Residue by residue: a 66-residue minibinder against a DUF86 domain protein

The target was a DUF86 domain-containing protein from Coriobacteriia, and the sequence used may be one domain of it. The binder was a helical minibinder of 66 residues.

Target sequence: MKQVERDSRIITRMLEDIETLQERVAHFNLTAQSFADDRSFEGEIAFDATMNPLYRIVEDARHFSDEVTESMPEIPWHNIRGFRNIVAHGYWEIDRDAAWLIISDDIPVLAEALKSYRDERLEQ

Starting binder sequence: DDDDDDDKKSMFELIQFFYDMYMFLRDFFSLEEILEIFKKIYDETPSPKAKKVAKNMIDYLEKELQ

The two are predicted to dock like this:
């Protein structure tokens, strides 16, 4: 079925992007302080390398069927989609402190929900 | 558990809440008045997450007012 196949593809892509994001946080030894304050050439590279997968994760969240989003009621899918719209339309720029809290607090919760869905609902 | 709603909210929820408040207030108040409202929220909220989102909005408004 096309919907199930599309949802599975999106889940896989989001988990890959989350893994990339988390690997880069670890690789650059990022902390709340360095993410916010390191504006050196190397710090800007780390920031860009981290924000890119974050935006991809947020973009993908708007493509799920209701079956997927309703199976993970602990994830505020409406607000994730709202965030994408706020950022894409340029009315407000997320600062580094806010972005860091998304990365450090919200992304791990999202990752665990997606992994549970994959393991419980998607056959290997 | 439910003793501090703002500490339990995701950043996605808080960002949307503060953005919606800003968009509503724009119809009724000057940017200077809105800035003072968000400064008060920043000062009064016990939530570290809400403080960060309020600070982000404060910094945005200060740039718009320059």
């Amino acid at each position: 079925m096309k919907q199930v196949e599309r949802d599975s593809r999106i889940i896989t892509r989001m988990l890959e992007d989350i893994e990339t994001l988390q690997e880069r946080v670890a690789h650059f030894n990022l902390t709340a302080q360095s993410f916010a304050d390191d504006r050196s050439f190397e710090g800007e590279i780390a920031f860009d390398a981290t924000m890119n997968p974050l935006y991809r994760i947020v973009e993908d969240a708007r493509h799920f069927s209701d079956e997927v989003t309703e199976s993970m009621p602990e994830i505020p899918w409406h607000n994730i989609r709202g965030f994408r719209n706020i950022v894409a339309h340029g009315y407000w720029e997320i600062d580094r402190d806010a972005a860091w809290l998304i990365i450090s607090d919200d992304i791990p919760v999202l990752a665990e929900a997606l992994k549970s869905y994959r393991d419980e609902r998607l056959e290997q | 558990d439910d003793d501090d709603d703002d500490d339990k909210k995701s950043m996605f929820e808080l960002i949307q809440f503060f953005y919606d408040m800003y968009m509503f207030l724009r119809d009724f108040f000057s940017l200077e008045e809105i800035l003072e409202i968000f400064k008060k929220i920043y000062d009064e909220t016990p939530s570290p997450k809400a403080k960060k989102v309020a600070k982000n909005m404060i910094d945005y408004l200060e740039k718009e007012l320059q």

Every structure and every binding result below was computed; nothing was measured at the bench.

In the starting model, the binder met the target with its helices 2 and 4. From helix 2, Met11 and Phe12 reached a greasy patch on the target's helices that includes Ala98, Leu101 and Ile102, with Phe12 also touching Val58, Asn79, Ile80 and Phe83. Glu13 sat by the target's Pro76 and Asn79, while Ile15 and Tyr19 continued along Phe83, Ile86 and Trp92. From helix 4, Asn56, Met57 and Tyr60 gathered around the target's Trp92 and the loop beside it, Glu93 to Asp95. Lys49 paired with the target's Asp105, and Lys52 leaned on Leu101. One oddity was the binder's Asp59, which sat close to the target's Asp95, like charge near like charge.

Each substitution was made on the best design so far, here called the incumbent. A mutant replaced it only if it was predicted to bind better.

1. Lys63Arg. Lys63, on helix 4 of the binder, had no steady contact with the target in the incumbent. Binding was evaluated computationally for Lys63Arg, which neither helped nor hurt predicted binding, so the incumbent stayed. The new arginine only grazed the target's Glu93. Swapping one positive charge for another at the edge of the interface probably changed too little to matter.

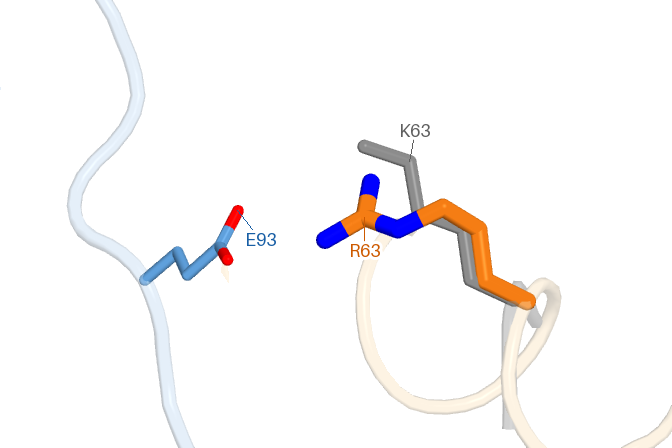
Close-up of Lys63Arg with the target's Glu93; the old side chain is gray, the new one orange and the target blue. Throughout, dashed lines are the polar contacts of just the one model drawn; the text goes by what most predictions agree on, which may be fewer bonds.

2. Asp59Ile. Asp59, on helix 4, made no favorable contact and sat near the target's Asp95, so both carried negative charge. Relative to the incumbent, Asp59Ile made the predicted interaction with the target much weaker, and it was dropped. Ile59 had only a marginal contact with Asp95. Elsewhere, the binder's Lys52 picked up a contact with the target's Asp97, while Tyr19 lost its contact with Trp92. Removing a like-charge clash might have been expected to help, and these contacts don't really explain so large a loss.

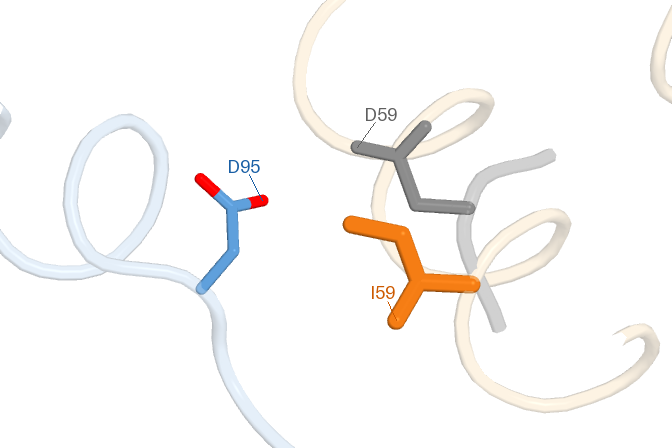
Close-up of Asp59Ile with the target's Asp95.

3. Ile15Ala. Ile15, on helix 2, lay against the target's Phe83, Trp92 and Ile94. With Ile15Ala applied to the incumbent, binding was predicted to go down sharply, so the incumbent stood. The mutant could not be placed on the target with any confidence, which leaves no new contacts to describe. A likely reason is size: alanine's single methyl group is too small to cover the nonpolar surface that isoleucine had covered.

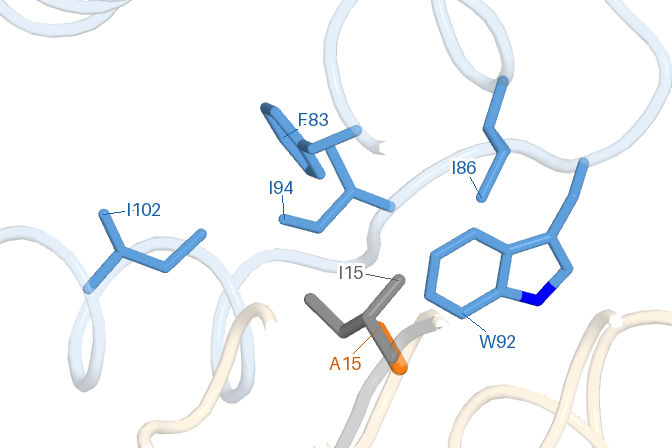
Close-up of Ile15Ala, laid onto the earlier design's pose, with target residues including Phe83, Trp92 and Ile94.

4. Met11Gln. Met11, on helix 2, touched the target's Ala98, Leu101, Ile102 and Asp106, and its backbone also hydrogen-bonded to Asp106. Binding was evaluated computationally for Met11Gln, which badly hurt predicted binding; the substitution was not kept. The model gave no trustworthy placement for this mutant. Glutamine is about as long as methionine but ends in a polar amide, which probably sits poorly against alanine, leucine and isoleucine.

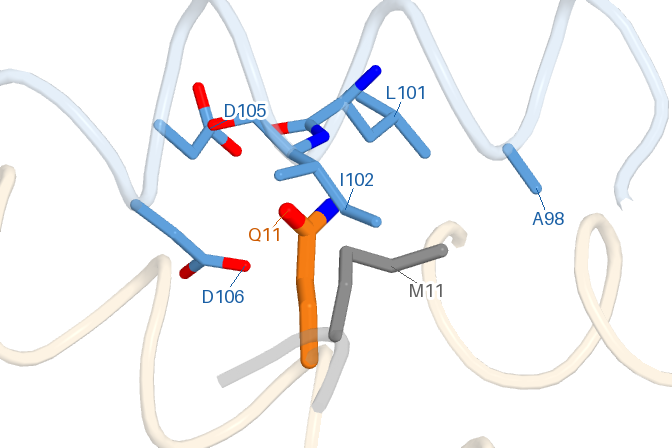
Close-up of Met11Gln, laid onto the earlier design's pose, with the target's Ala98, Leu101, Ile102, Asp105 and Asp106.

5. Gln16Asp. Gln16, on helix 2, had only light contact with the target's Asn79, Gly82, Phe83 and Ile86. Relative to the incumbent, Gln16Asp made the predicted interaction weaker, and the incumbent was retained. Asp16 did gain a hydrogen bond and a closer contact with Asn79, and the binder's Lys52 came up against Asp97. Against that, Asn56 lost its hydrogen bond to the backbone of the target's Asp95. The shorter, charged side chain may also have suited the nearby Phe83 and Ile86 less well, so one new hydrogen bond was not enough.

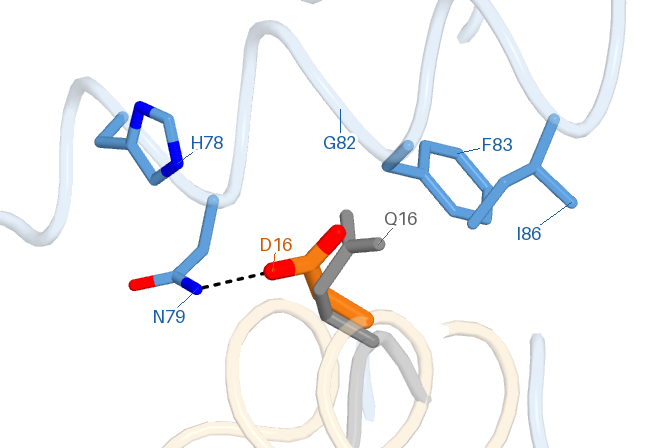
Close-up of Gln16Asp with the target's His78, Asn79, Gly82, Phe83 and Ile86.

6. Ile15Val. This was a gentler change at Ile15, which in the incumbent still lay against the target's Phe83, Trp92 and Ile94. With Ile15Val in the binder, binding was predicted to go down by a wide margin, and the incumbent was unchanged. Again no reliable pose emerged. Valine is nonpolar and only one carbon smaller, so together with the alanine result this suggests that the full size of isoleucine is needed here, though the size of the drop is surprising for so small a trim.

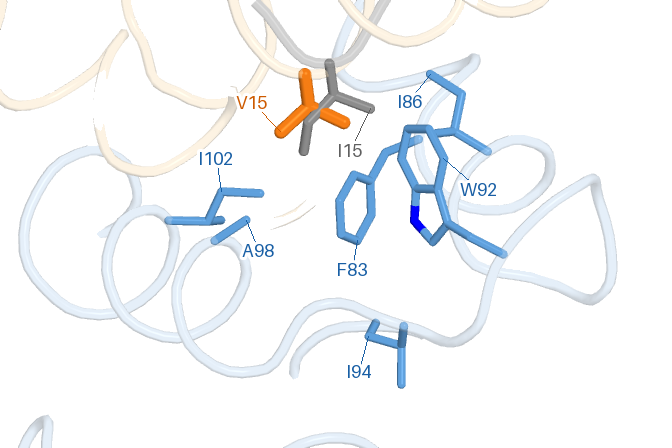
Close-up of Ile15Val with target residues including Phe83, Ile86, Trp92 and Ile94.

7. Tyr60Phe. Tyr60, on helix 4, lay against the target's Tyr91 and Trp92, and its side chain hydrogen-bonded to the backbone of Tyr91. Binding was evaluated computationally for Tyr60Phe, which neither helped nor hurt predicted binding. The incumbent kept its tyrosine. Phe60 held on to both aromatic neighbors and lost only the hydrogen bond. The simplest inference is that the hydroxyl contributed little and the nonpolar contact did most of the work.

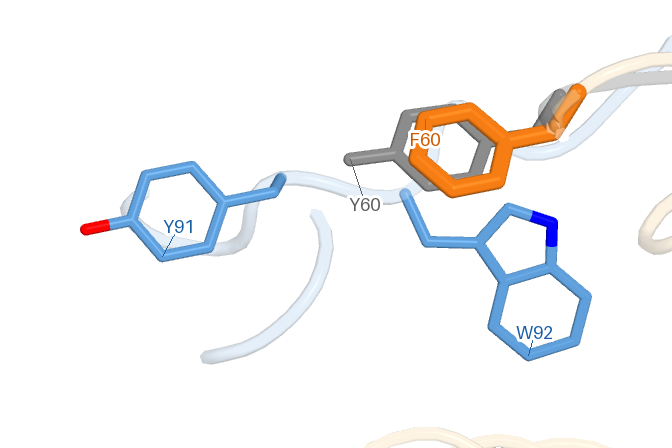
Close-up of Tyr60Phe with the target's Tyr91 and Trp92.

8. Tyr60Arg. The same Tyr60, with the same contacts to the target's Tyr91 and Trp92, was now replaced by a long, charged side chain. Relative to the incumbent, Tyr60Arg made the predicted interaction weaker, and it was set aside. Arg60 kept a hydrogen bond to the backbone of Tyr91 but no longer rested against either aromatic ring. That is the reverse of the phenylalanine case, and it fits the idea that nonpolar contact matters more here than the hydrogen bond.

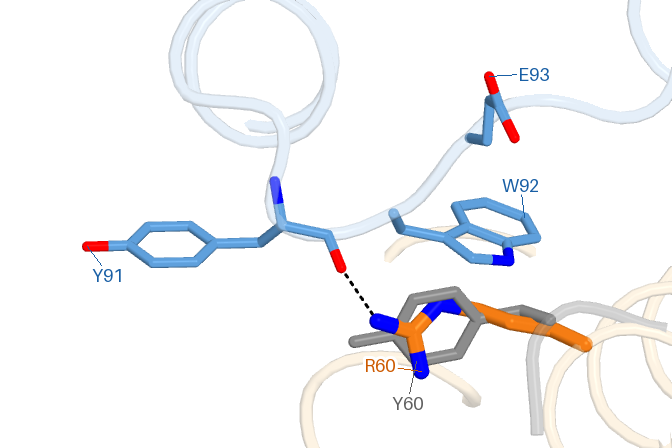
Close-up of Tyr60Arg with the target's Tyr91, Trp92 and Glu93.

9. Tyr19Lys. Tyr19, on helix 2, touched the target's Ile86, Tyr91 and Trp92. With Tyr19Lys applied, binding was predicted to fall steeply, so the incumbent remained. The modelled complex was too uncertain to read contacts from. Lysine has no aromatic ring and carries a positive charge, a probable mismatch for a neighborhood of one isoleucine and two aromatic residues.

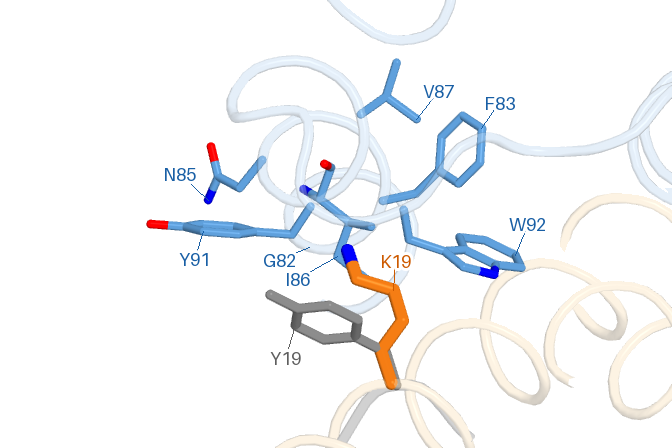
Close-up of Tyr19Lys, laid onto the earlier design's pose, with target residues including Ile86, Tyr91 and Trp92.

10. Met11Ala. Met11 was tried again, this time with a short nonpolar replacement; it still touched the target's Ala98, Leu101, Ile102 and Asp106, with its backbone hydrogen-bonded to Asp106. Binding was evaluated computationally for Met11Ala, which left predicted binding about where it was, and the incumbent kept its methionine. Ala11 still touched Leu101 and Ile102 and kept the backbone hydrogen bond. Around it, the binder's Phe12 gained a backbone hydrogen bond to Asp106, Ile15 reached Ile102, and Lys49 reached Leu101. These gains may have offset the lost bulk. Compared with glutamine, it seems that staying nonpolar matters more here than staying long.

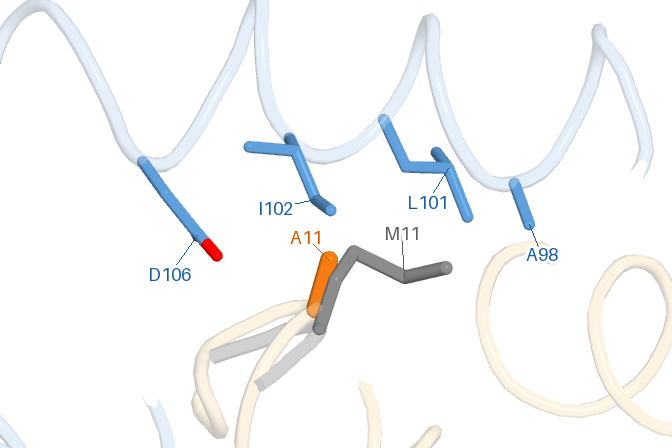
Close-up of Met11Ala with the target's Ala98, Leu101, Ile102 and Asp106.

11. Lys49Met. Lys49, on helix 4, formed a salt bridge with the target's Asp105. Relative to the incumbent, Lys49Met made the predicted interaction far weaker, and the lysine stayed. No dependable pose came out of the model. Methionine is similar in length but has no charge, so the likely cost was the lost partner for Asp105, in a spot where Asp106 adds further negative charge.

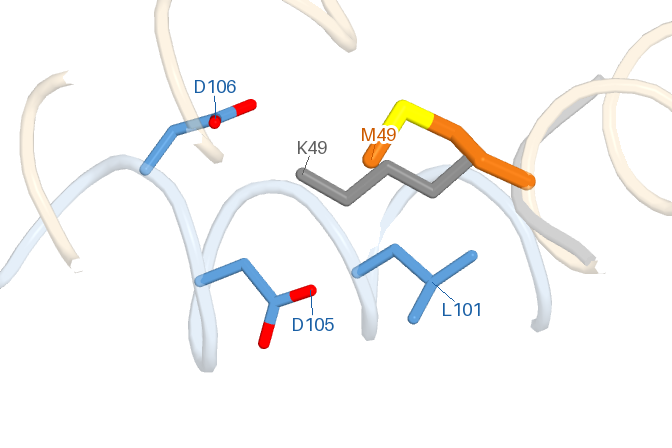
Close-up of Lys49Met, laid onto the earlier design's pose, with the target's Leu101, Asp105 and Asp106.

12. Met11Asn. At Met11, with its contacts to the target's Ala98, Leu101, Ile102 and Asp106, a short polar side chain was tried. With Met11Asn in place, binding was predicted to go down severely; the incumbent was untouched. As with glutamine, the mutant had no pose worth trusting. Asparagine is smaller than methionine, but so is alanine, which was tolerated, so polarity is the likelier culprit.

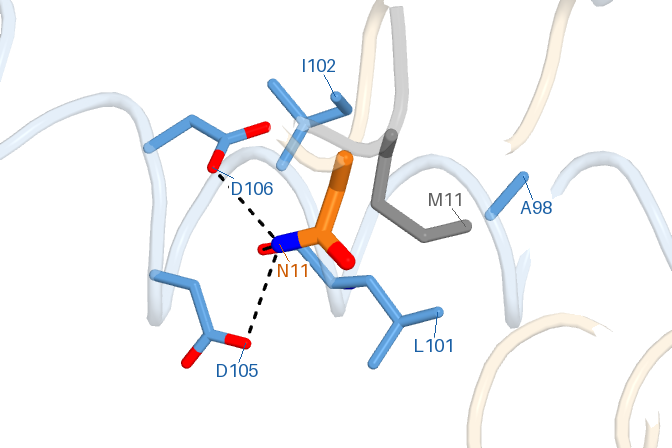
Close-up of Met11Asn with the target's Ala98, Leu101, Ile102, Asp105 and Asp106.

13. Asn56Trp. Asn56, on helix 4, touched the target's Trp92, Ile94 and Asp95, and its side chain hydrogen-bonded to the backbone of Glu93 and Asp95. Binding was evaluated computationally for Asn56Trp, which helped predicted binding, and this mutant became the incumbent. Trp56 kept all three contacts, added Glu93 and Ala98, and held one hydrogen bond, to the backbone of Glu93. The binder's Tyr22 now met Trp92, and Lys52 formed a salt bridge with Asp97. In exchange, Ile15 lost Trp92 and Tyr60 lost its hydrogen bond to Tyr91. The large aromatic side chain probably paid for these losses by covering more of the target's surface.

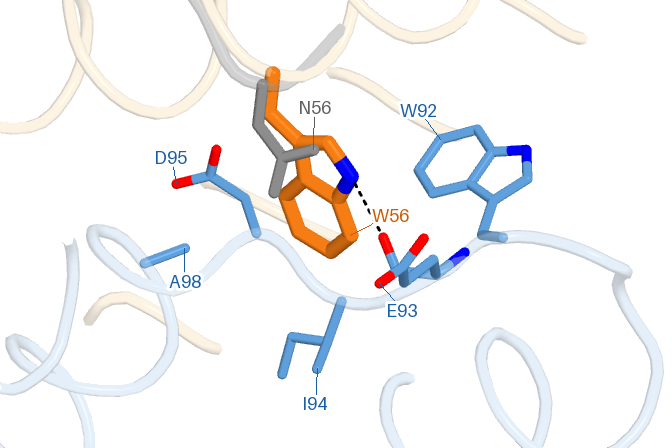
Close-up of Asn56Trp with the target's Trp92, Glu93, Ile94, Asp95 and Ala98.

14. Tyr60Leu. In the new incumbent, Tyr60 touched only the target's Trp92, its hydrogen bond having already gone. Relative to that incumbent, Tyr60Leu made the predicted interaction stronger, and it was carried forward alongside Trp56. Leu60 still rested against Trp92, so the contact list itself hardly explains the gain. One reading is that with the hydrogen bond gone, a compact, fully nonpolar side chain suited the spot better than tyrosine with its idle hydroxyl.

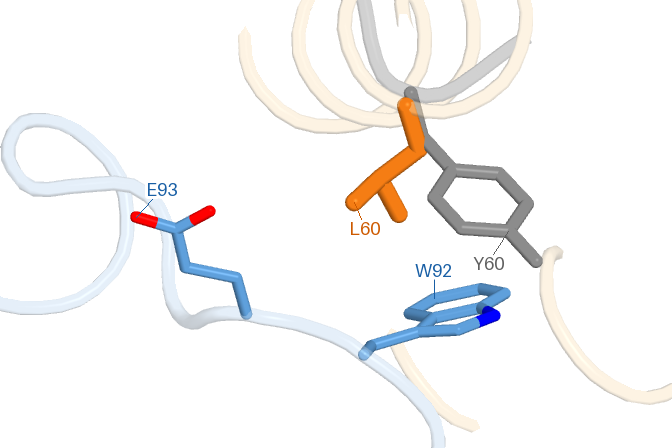
Close-up of Tyr60Leu with the target's Trp92 and Glu93.

15. Phe12Ser. Phe12, on helix 2, touched more of the target than most of its neighbors did: Val58, Asn79, Ile80, Phe83, Ile102 and Asp106. With Phe12Ser applied, binding was predicted to go down drastically, and the incumbent held. The model lost any confident placement. Serine is small and polar, so it most likely left the nonpolar pocket around Val58, Ile80, Phe83 and Ile102 unfilled.

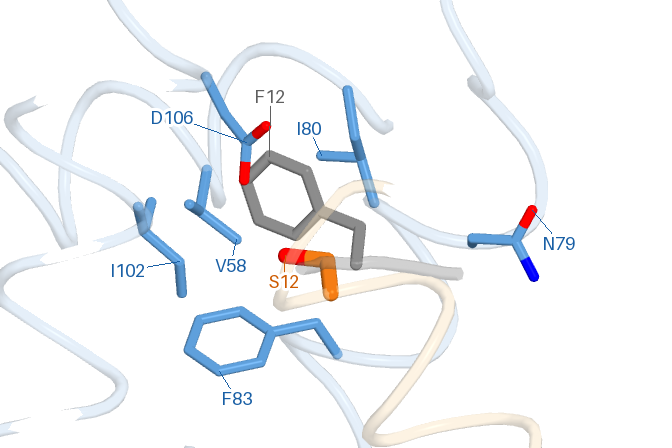
Close-up of Phe12Ser, laid onto the earlier design's pose, with the target's Val58, Asn79, Ile80, Phe83, Ile102 and Asp106.

16. Lys52Val. Lys52, on helix 4, touched the target's Asp97 and Leu101 and formed a salt bridge with Asp97. Binding was evaluated computationally for Lys52Val, which helped predicted binding, so it joined Trp56 and Leu60 in the incumbent. Val52 gave up the salt bridge but kept its contact with Asp97 and Leu101 and added Ala98. A short nonpolar side chain probably matched Ala98 and Leu101 well enough to outweigh the lost charge pair.

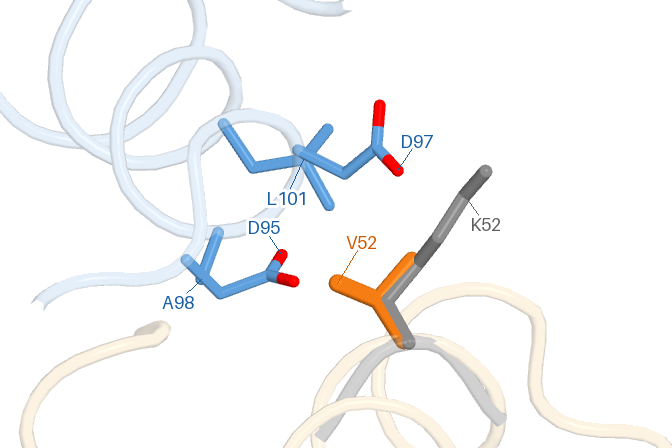
Close-up of Lys52Val with the target's Asp95, Asp97, Ala98 and Leu101.

17. Trp56His. Trp56 touched the target's Trp92, Glu93, Ile94, Asp95 and Ala98, with a side-chain hydrogen bond to the backbone of Glu93. Relative to the incumbent, Trp56His made the predicted interaction much weaker, and the tryptophan stayed. His56 kept the hydrogen bond to Glu93 and gained one to Trp92, but it touched only Trp92 and Asp95, losing Glu93, Ile94 and Ala98 as packing partners. The smaller, more polar ring probably covered too little surface, and the extra hydrogen bond did not make up for it.

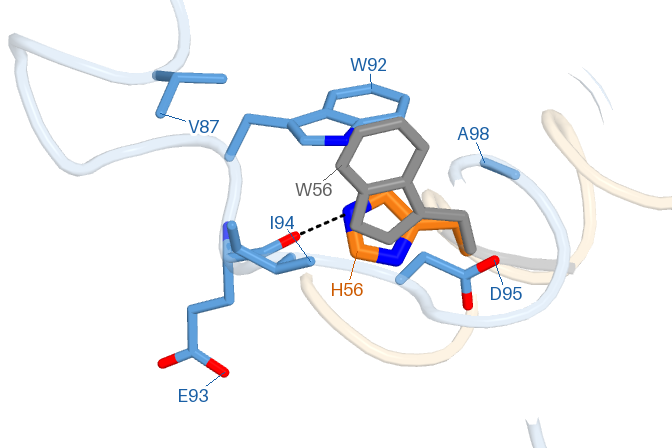
Close-up of Trp56His with target residues including Trp92, Glu93, Ile94, Asp95 and Ala98.

18. Tyr19Phe. Tyr19 touched the target's Ile86 and Trp92 in the incumbent. With Tyr19Phe in the binder, binding was predicted to stay flat, and the incumbent kept its tyrosine. Phe19 touched Ile86 and Trp92 and also Tyr91. The aromatic ring survived and only the hydroxyl went, which suggests that the ring is the part that counts.

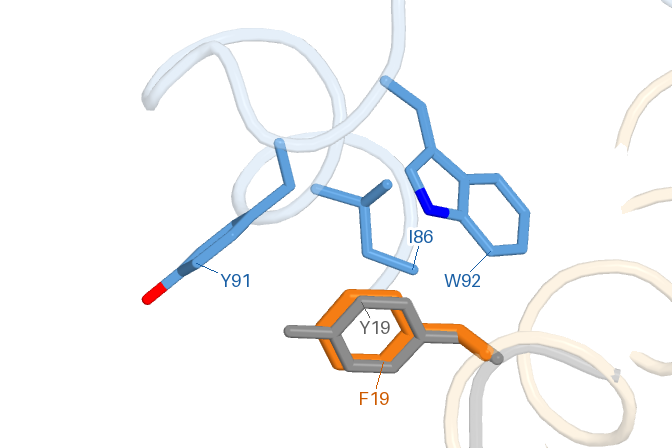
Close-up of Tyr19Phe with the target's Ile86, Tyr91 and Trp92.

The best design overall was therefore the starting binder with Asn56Trp/Tyr60Leu/Lys52Val. It was predicted to bind far better than the start, with a confidently modelled interface.

Final binder sequence: DDDDDDDKKSMFELIQFFYDMYMFLRDFFSLEEILEIFKKIYDETPSPKAKVVAKWMIDLLEKELQ

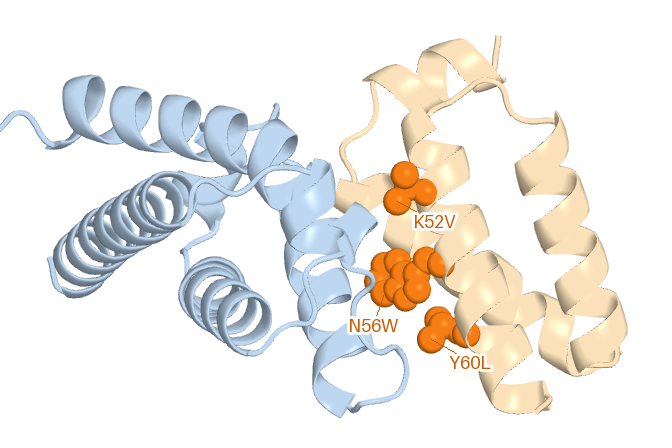
The whole final complex, with the target in pale blue, the binder in pale orange and the side chains that differ from the start as orange spheres.

What does this target want from a binder? The predictions favor a mostly nonpolar face on helix 2. Phe12 should stay large and greasy, since serine there was predicted to be ruinous. Position 15 favors a full-size isoleucine over valine or alanine. Position 11 favors a nonpolar side chain, long or short, and both polar amides tried there fared very badly. Position 19 favors an aromatic ring, with or without the hydroxyl, and not lysine.

On helix 4, the predictions favor covering the target's Trp92 and the start of the helix that follows it. Tryptophan at 56 did this best, ahead of asparagine and well ahead of histidine. Position 60 favors a nonpolar side chain: leucine beat tyrosine once Trp56 was in place, phenylalanine matched tyrosine before that, and arginine was worse. Valine at 52 beat lysine even at the price of a salt bridge, though it was tested only with Trp56 and Leu60 present.

Charge still has its place. The predictions favor keeping Lys49 opposite the target's Asp105, while Lys63, paired with Glu93 in the final model, could be arginine at no predicted cost in the starting design. Asp59 is best left alone despite its awkward neighbor Asp95, for reasons the contacts do not show, and aspartate at 16 is best avoided. The broad lesson is to fill the nonpolar surface first, keep the one salt bridge that seemed to matter, and be wary of trading packing for an extra hydrogen bond.